# Refining a minibinder against the HigB toxin

The target was a bacterial HigB family toxin from a type II toxin-antitoxin system.

Target sequence: MRVISKRPLRDFWQRHPEARPALEDWFRKASAVQAHSFAQLRETFGSADYVDGFTLFDVGGNRYRIAAVVHYDGQRLYVRQVMTHAEYDRNHWRRA

Starting binder sequence: GEKEKKRARLKRERKAVGKLLDKLEAELGAGGKRKEAFDKFLEEVSEAGEDQDLGVREFFIVMSNPKASNAEVVRLLRAIREAYFEEKRRQQ

Folding the sequences together gives this model.
């Protein structure tokens, strides 16, 4: 899928340098995947979840989360937010 | 104060997204392909880092409508943007 964009990942690992290898690995996998449904997406991302119209990815085990909007017909993935586990628990990413 | 700084940031974000929509409209009016022009628009919004909450899901729905003209698509995208920024204003 076309990932839109790498900048949220880059901004995050500038604040959290230890996250960079896991986020770059996620970006490579997300860029290469050709899923046409959430079920097919989970074949590559086995722990992905779907909540309130957002697709949530676990990155680096439990350490990081990516919230995204996935448009399967267009093969595009819009990165909404990259978070630590603590930031995810605060639910800020779900606000308008 | 803090509320005034947040309102100023929101005003700048609204203006920046508006300029990107103007660019999208011009590209489509010049005969640009809708998919390529829209991908560029989304890339520019994302690269600006300004608005992770812009209602991108609704943008995909509007952009993907094969029965809508390019002018109609841009009009609907502007309406989604205005509704988004009005909602953000009310939350302050």
């Amino acid at each position: 899928m076309r990932v839109i964009s790498k900048r949220p990942l880059r901004d995050f690992w500038q604040r959290h340098p230890e996250a960079r290898p896991a986020l770059e690995d996620w970006f490579r996998k997300a860029s290469a995947v050709q899923a046409h449904s959430f079920a097919q997406l989970r074949e590559t991302f086995g722990s992905a979840d779907y909540v309130d119209g957002f697709t949530l990815f676990d990155v680096g085990g439990n350490r990081y989360r990516i919230a995204a909007v996935v448009h399967y017909d267009g093969q595009r993935l819009y990165v909404r937010q990259v978070m630590t586990h603590a930031e995810y628990d605060r639910n800020h990413w779900r606000r308008a | 104060g803090e509320k005034e700084k947040k309102r100023a940031r929101l005003k700048r974000e609204r203006k920046a997204v508006g300029k990107l929509l103007d660019k999208l409209e011009a590209e489509l009016g010049a005969g640009g392909k809708r998919k390529e022009a829209f991908d560029k628009f989304l890339e520019e919004v994302s690269e600006a880092g300004e608005d992770q909450d812009l209602g991108v899901r609704e943008f995909f729905i509007v952009m993907s409508n094969p029965k809508a003209s390019n002018a109609e698509v841009v009009r609907l995208l502007r309406a989604i943007r205005e509704a988004y920024f009005e909602e953000k204003r009310r939350q302050q």

All structures were computed, and whether a change strengthened, weakened or preserved binding was predicted rather than measured.

## Round 1: F60I

The binder's F60, on helix 3, rested against target V69, H71 and R76. With isoleucine in its place, the modelled interface deteriorated sharply, and no reliable bound arrangement emerged. The smaller, branched side chain probably could not cover the surface that the ring had covered.

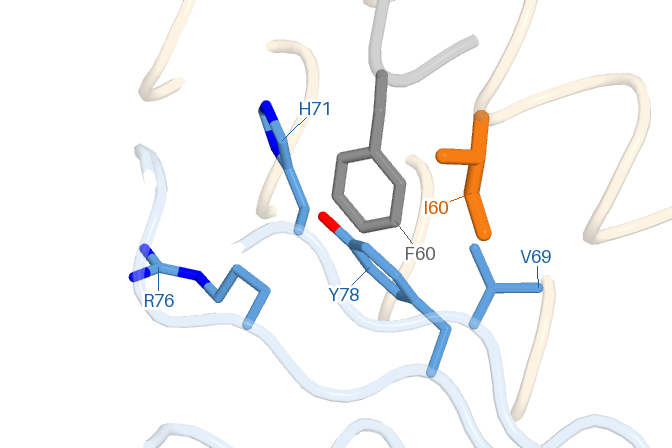
F60I beside target V69, H71, R76 and Y78, with the old side chain gray, the new one orange and target residues blue. These views use one predicted model apiece and draw its polar contacts as dashes; the text follows the consensus of the predictions, so the two can differ.

## Round 2: K6E, G49M and P66S

In the starting binder, loop residue G49 grazed target R7, while K6 on helix 1 and P66 in a loop had no lasting contacts. Changing all three made the modelled interface deteriorate. The variant could not be placed with confidence, so its contacts offered no explanation.

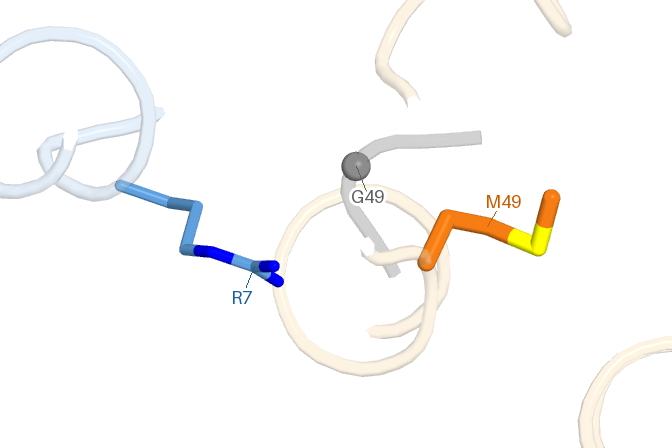
G49M near target R7.

## Round 3: G49M

The same glycine at the edge of target R7 was next changed alone. The modelled interface improved, and this design became the current lead.

The backbone of M49 hydrogen-bonded to target R7, and binder Q52 settled against target P8, although binder R57 left target V69. Replacing a flexible glycine may have steadied the loop. The previous setback therefore seemed to involve K6E, P66S or the combination of changes.

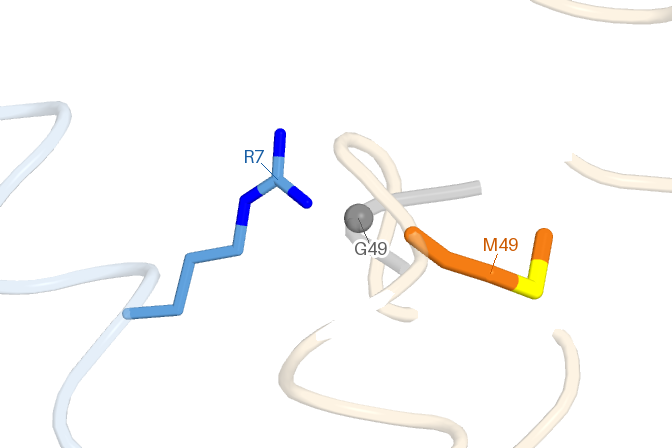
G49M alongside target R7.

## Round 4: A37V, A48V and E58M

Binder A48, on helix 2, made a backbone hydrogen bond to target R7, whereas A37 on that helix and E58 on helix 3 had no stable target partner. The modelled interface improved greatly, and all three changes joined G49M in the current lead.

V48 only brushed target R7, and V37 and M58 stayed off the interface. Elsewhere, binder E43 gained contact with target I4, while binder S46 leaned on target Y78 and binder Q52 hydrogen-bonded to it. Binder E47 lost target S5, and binder F60 lost target H71. The helices may have become better seated, but no single change could be credited.

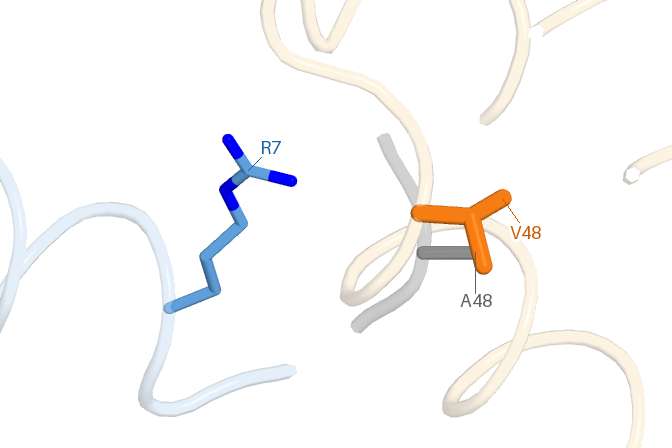
A48V beside target R7.

## Round 5: E43Q

On helix 2, binder E43 formed a salt bridge with target R2 and lay against I4. Glutamine left the modelled interface essentially unchanged and was not adopted. Q43 still touched target I4 and hydrogen-bonded to the backbone of V3, perhaps offsetting the lost charge pair.

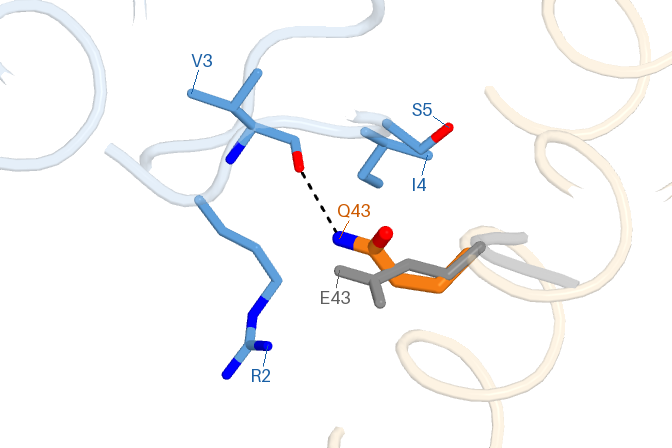
E43Q with target R2, V3, I4 and S5.

## Round 6: K35E, E43Q and P66S

Binder E43, the partner of target R2 and I4, was changed together with K35, which skimmed target R76 from helix 2, and the noncontacting P66. The modelled interface held steady, and the current lead stayed.

Q43 again bonded to the target's V3 backbone and touched I4 and S5, while binder D53 gained a salt bridge with target R80. E35 remained marginal, which probably explained why reversing its charge mattered little.

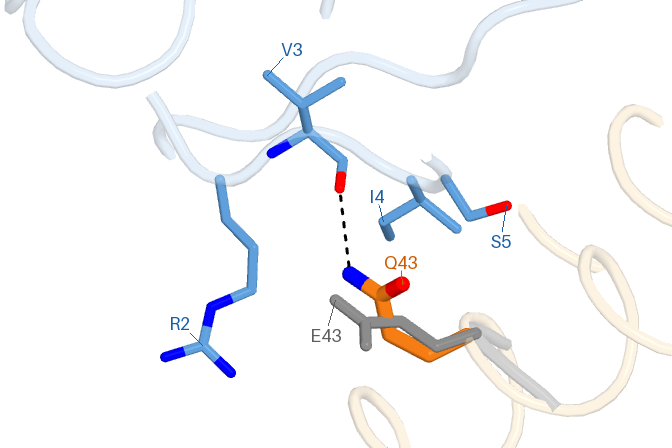
E43Q facing target R2, V3, I4 and S5.

## Round 7: E50F, Q52N and V56L

Binder loop residue E50 grazed target R7. On helix 3, Q52 and V56 both lay against target Y78 and R80, with Q52 also touching target P8 and hydrogen-bonding to Y78. After these changes the modelled interface deteriorated severely, leaving no trustworthy pose. Asparagine may have been too short to reach the tyrosine, or leucine awkward beside it, but neither effect was separated from E50F.

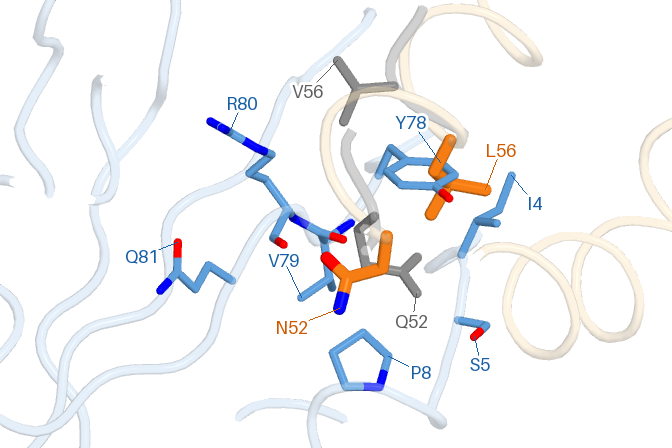
Q52N and V56L, laid onto the earlier design's pose, near target P8, Y78 and R80.

## Round 8: K6E, R14K and E43Q

Binder K6 and R14, on helix 1, had no steady target contacts, and E43 engaged target R2 and I4. The modelled interface was about the same, so nothing was carried forward.

Q43 rested on target I4 and S5, again suggesting that a charge here was dispensable. K6E and P66S had now each been tolerated in a later design, leaving round 2 without an obvious culprit.

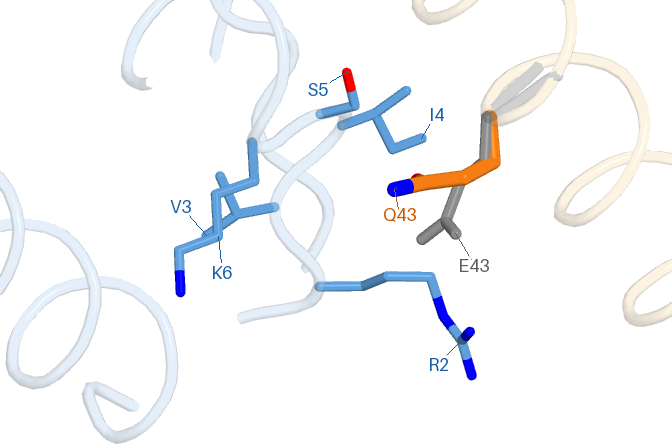
E43Q beside target R2, V3, I4, S5 and K6.

## Round 9: L42M, F59Y and M63L

Binder L42, on helix 2, touched target I4. On helix 3, F59 nestled among target I4, V69, H71, R76 and Y78, and binder M63 met target H71 and R76. The modelled interface deteriorated markedly.

M42 shifted to target Y78, Y59 kept only target H71 and Y78, and L63 kept only H71. Tyrosine's hydroxyl may have suited the partly hydrophobic site poorly, since burying it without a partner is costly, though the other changes could also have loosened the fit.

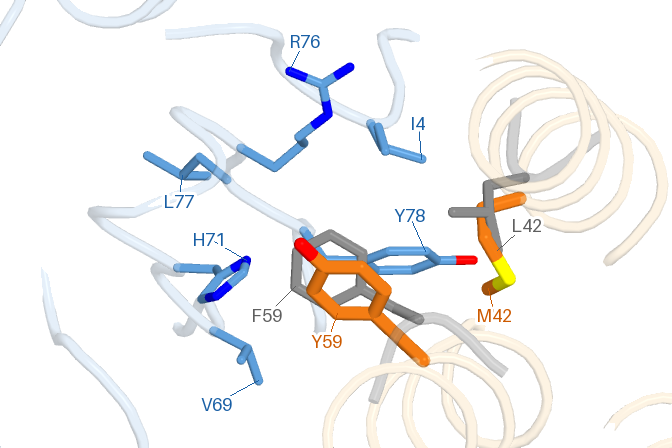
F59Y and L42M among target I4, V69, H71, R76 and Y78.

## Round 10: K35Q, E50D and D53S

These binder residues made only glancing contacts: K35 with target R76, E50 with target R7, and D53, on helix 3, with target R80 and A96. The modelled interface neither improved nor deteriorated, and the current lead remained.

D50 formed a salt bridge with target R7 but also approached target D11, so attraction and repulsion may have cancelled. Q35 and S53 stayed peripheral.

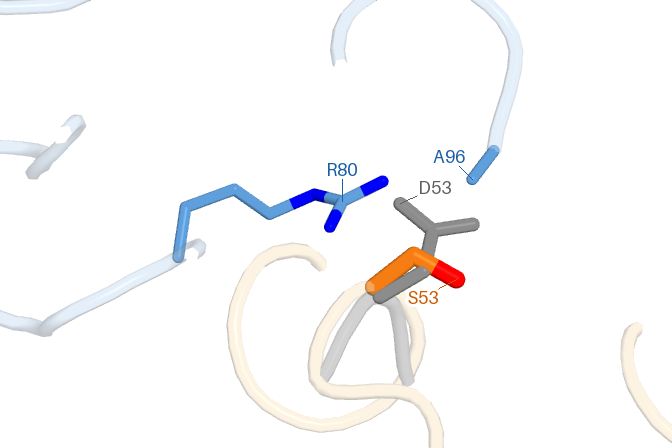
D53S near target R80 and A96.

## Round 11: D39Y, E47N and F59M

On helix 2, binder D39 formed salt bridges with target R2 and R76, while binder E47 paired with target R10 and bonded through its backbone to R7. F59 occupied the site beside target I4 and V69. The result was a steep deterioration of the modelled interface.

Y39 hydrogen-bonded to target H71 and N47 to target S5, but the old salt bridges were gone. M59 reached only target H71 and Y78. Lost charge pairing and the missing ring were both plausible causes.

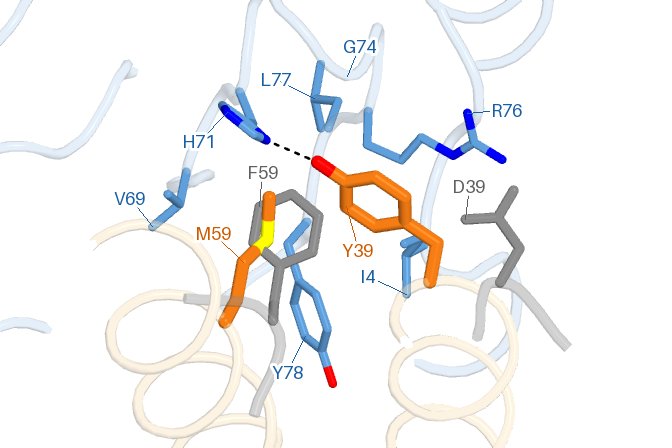
F59M and D39Y with target I4, V69, H71, G74, R76 and Y78.

## Round 12: E50N, G55A and F59N

The binder's extensively packed F59 was changed along with E50, which brushed target R7, and G55 on helix 3, which brushed target Y78. The modelled interface deteriorated heavily, with no dependable pose.

Small, polar asparagine was probably a poor substitute for the ring, and alanine may have crowded target Y78. Every variant lacking F59 had fared far worse, although each carried other changes too.

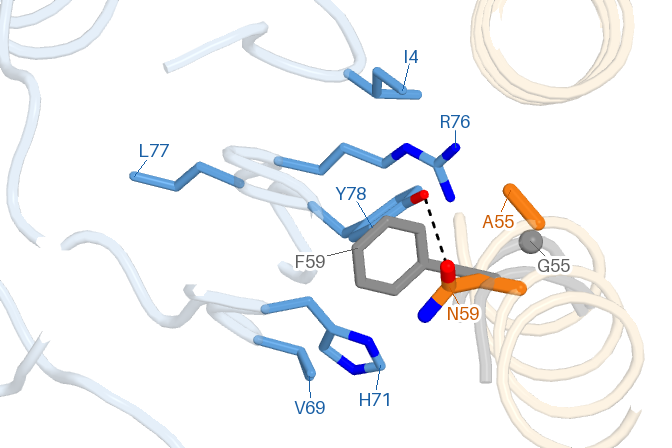
F59N and G55A near target I4, V69, H71, R76 and Y78.

## Round 13: K35Q, V56W and M63N

Binder V56 sat against target Y78 and R80, binder M63 covered target H71 and R76, and binder K35 skimmed that same R76. With these three replaced, the modelled interface deteriorated.

W56 touched target F54, V69 and Y78 but left R80, while N63 kept target H71 and hydrogen-bonded to R76. As K35Q had been tolerated earlier, the likelier causes were extra bulk at position 56 or lost hydrophobic surface at 63.

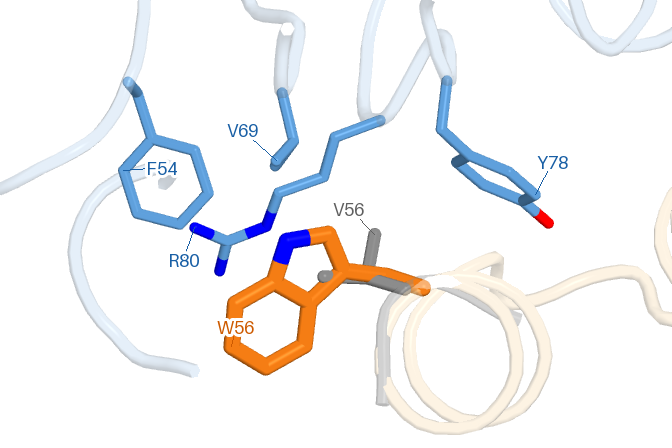
V56W among target F54, V69, Y78 and R80.

## Round 14: K35E

Binder K35, on the fringe of target R76, had its charge reversed alone. The modelled interface showed no real difference, and the change was not kept. E35 hardly reached the arginine, apparently too little for the opposite charges to help.

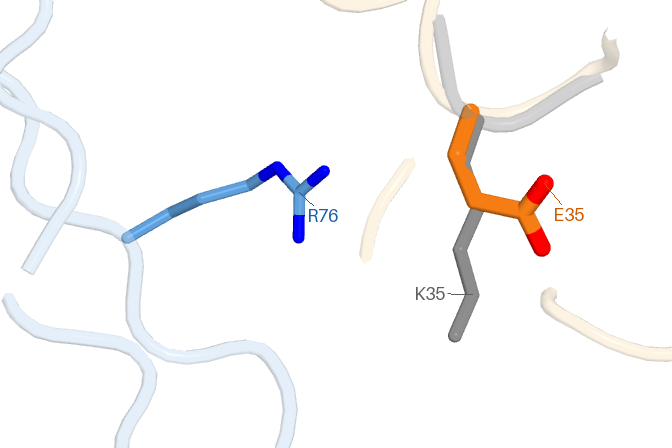
K35E beside target R76.

## Round 15: S46E, V48P and D53S

Binder S46, on helix 2, hydrogen-bonded to target S5 and touched Y78. V48 grazed target R7, and D53 grazed target R80 and A96. The modelled interface deteriorated drastically, and the binder's placement became uncertain.

Glutamate may not have fitted the serine's space, and proline, lacking a backbone amide hydrogen, may have distorted the helix end. D53S, tolerated in round 10, was less suspect.

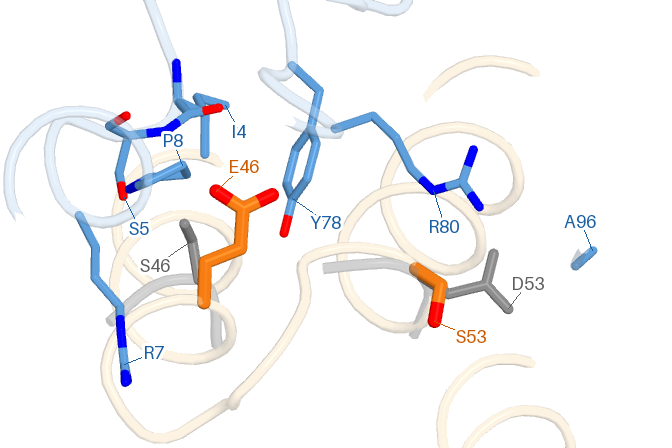
S46E and D53S, laid onto the earlier design's pose, near target S5, Y78, R80 and A96.

## Round 16: M49R

Binder M49 held target R7 through a backbone hydrogen bond. Arginine left the modelled interface at about the same level, so methionine stayed.

R49 only brushed target R7, but binder E47 now rested against that residue. Binder E50 paired with target R15 while nearing the like-charged D11. The loop seemed able to trade contacts, and did not specifically need methionine.

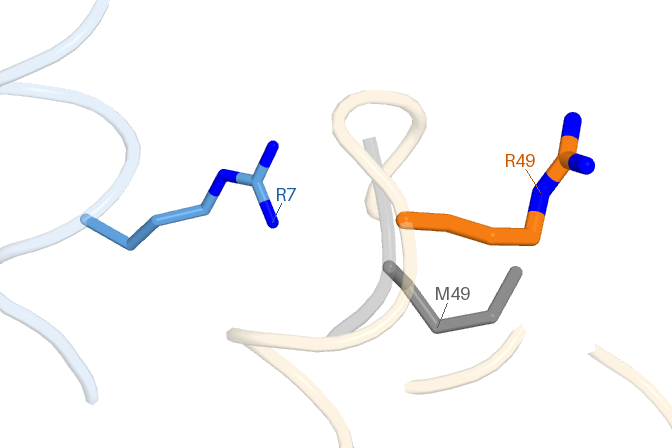
M49R next to target R7.

## Round 17: D39Q

Binder D39, which bridged target R2 and R76, became a neutral glutamine. The modelled interface deteriorated.

Q39 touched target R2, I4 and R76 and hydrogen-bonded to R76, but could form no salt bridge. Binder K35 drew close to the like-charged R76, and binder L42 and S46 lost their packing against target I4 and Y78, respectively. This isolated change suggested that the negative charge mattered.

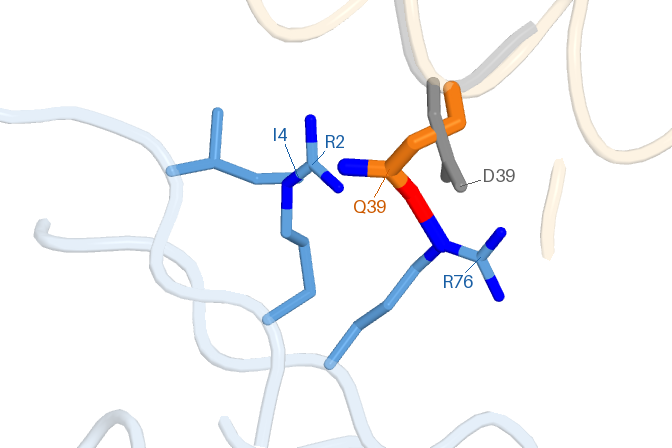
D39Q with target R2, I4 and R76.

## The final design and what the target wants

The best design came from round 4 and carried A37V, A48V, G49M and E58M. Its modelled interface was confidently predicted and greatly improved over the start.

Final binder sequence: GEKEKKRARLKRERKAVGKLLDKLEAELGAGGKRKEVFDKFLEEVSEVMEDQDLGVRMFFIVMSNPKASNAEVVRLLRAIREAYFEEKRRQQ

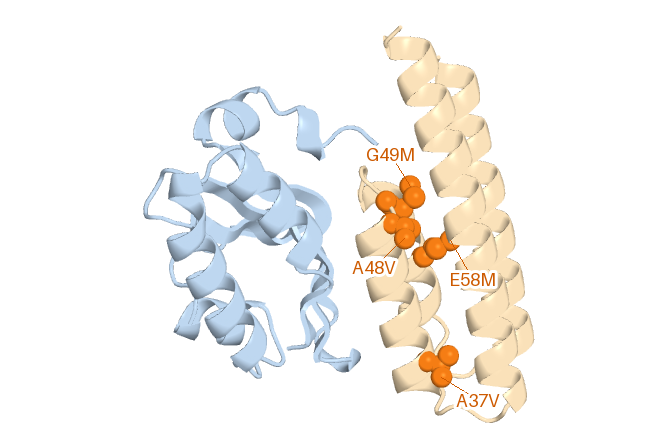
The final complex, with the target pale blue, the binder pale orange and side chains that differ from the start as orange spheres.

On binder helix 3, the predictions favored phenylalanine at 59 against target I4, V69, H71, R76 and Y78. It was supported by a compact valine at 56, methionine at 63 and a glutamine at 52 that hydrogen-bonded to target Y78, though these preferences all came from combined changes. Binder F60 mattered in the starting design, despite not being a main contact in the final one.

On helix 2, they favored an acidic residue at 39 between target R2 and R76, leucine at 42 against target I4, and a small hydrogen-bonding serine at 46 beside target S5. Binder E47 added a salt bridge to target R10. In the adjoining loop, methionine at 49 was preferred to glycine, and arginine served about as well as methionine.

Binder positions 35, 43 and 53 tolerated the polar replacements tried. The predictions argued against neutralizing D39 or shrinking F60 to isoleucine and, less directly, against replacing F59, enlarging S46 or V56, or putting proline at 48.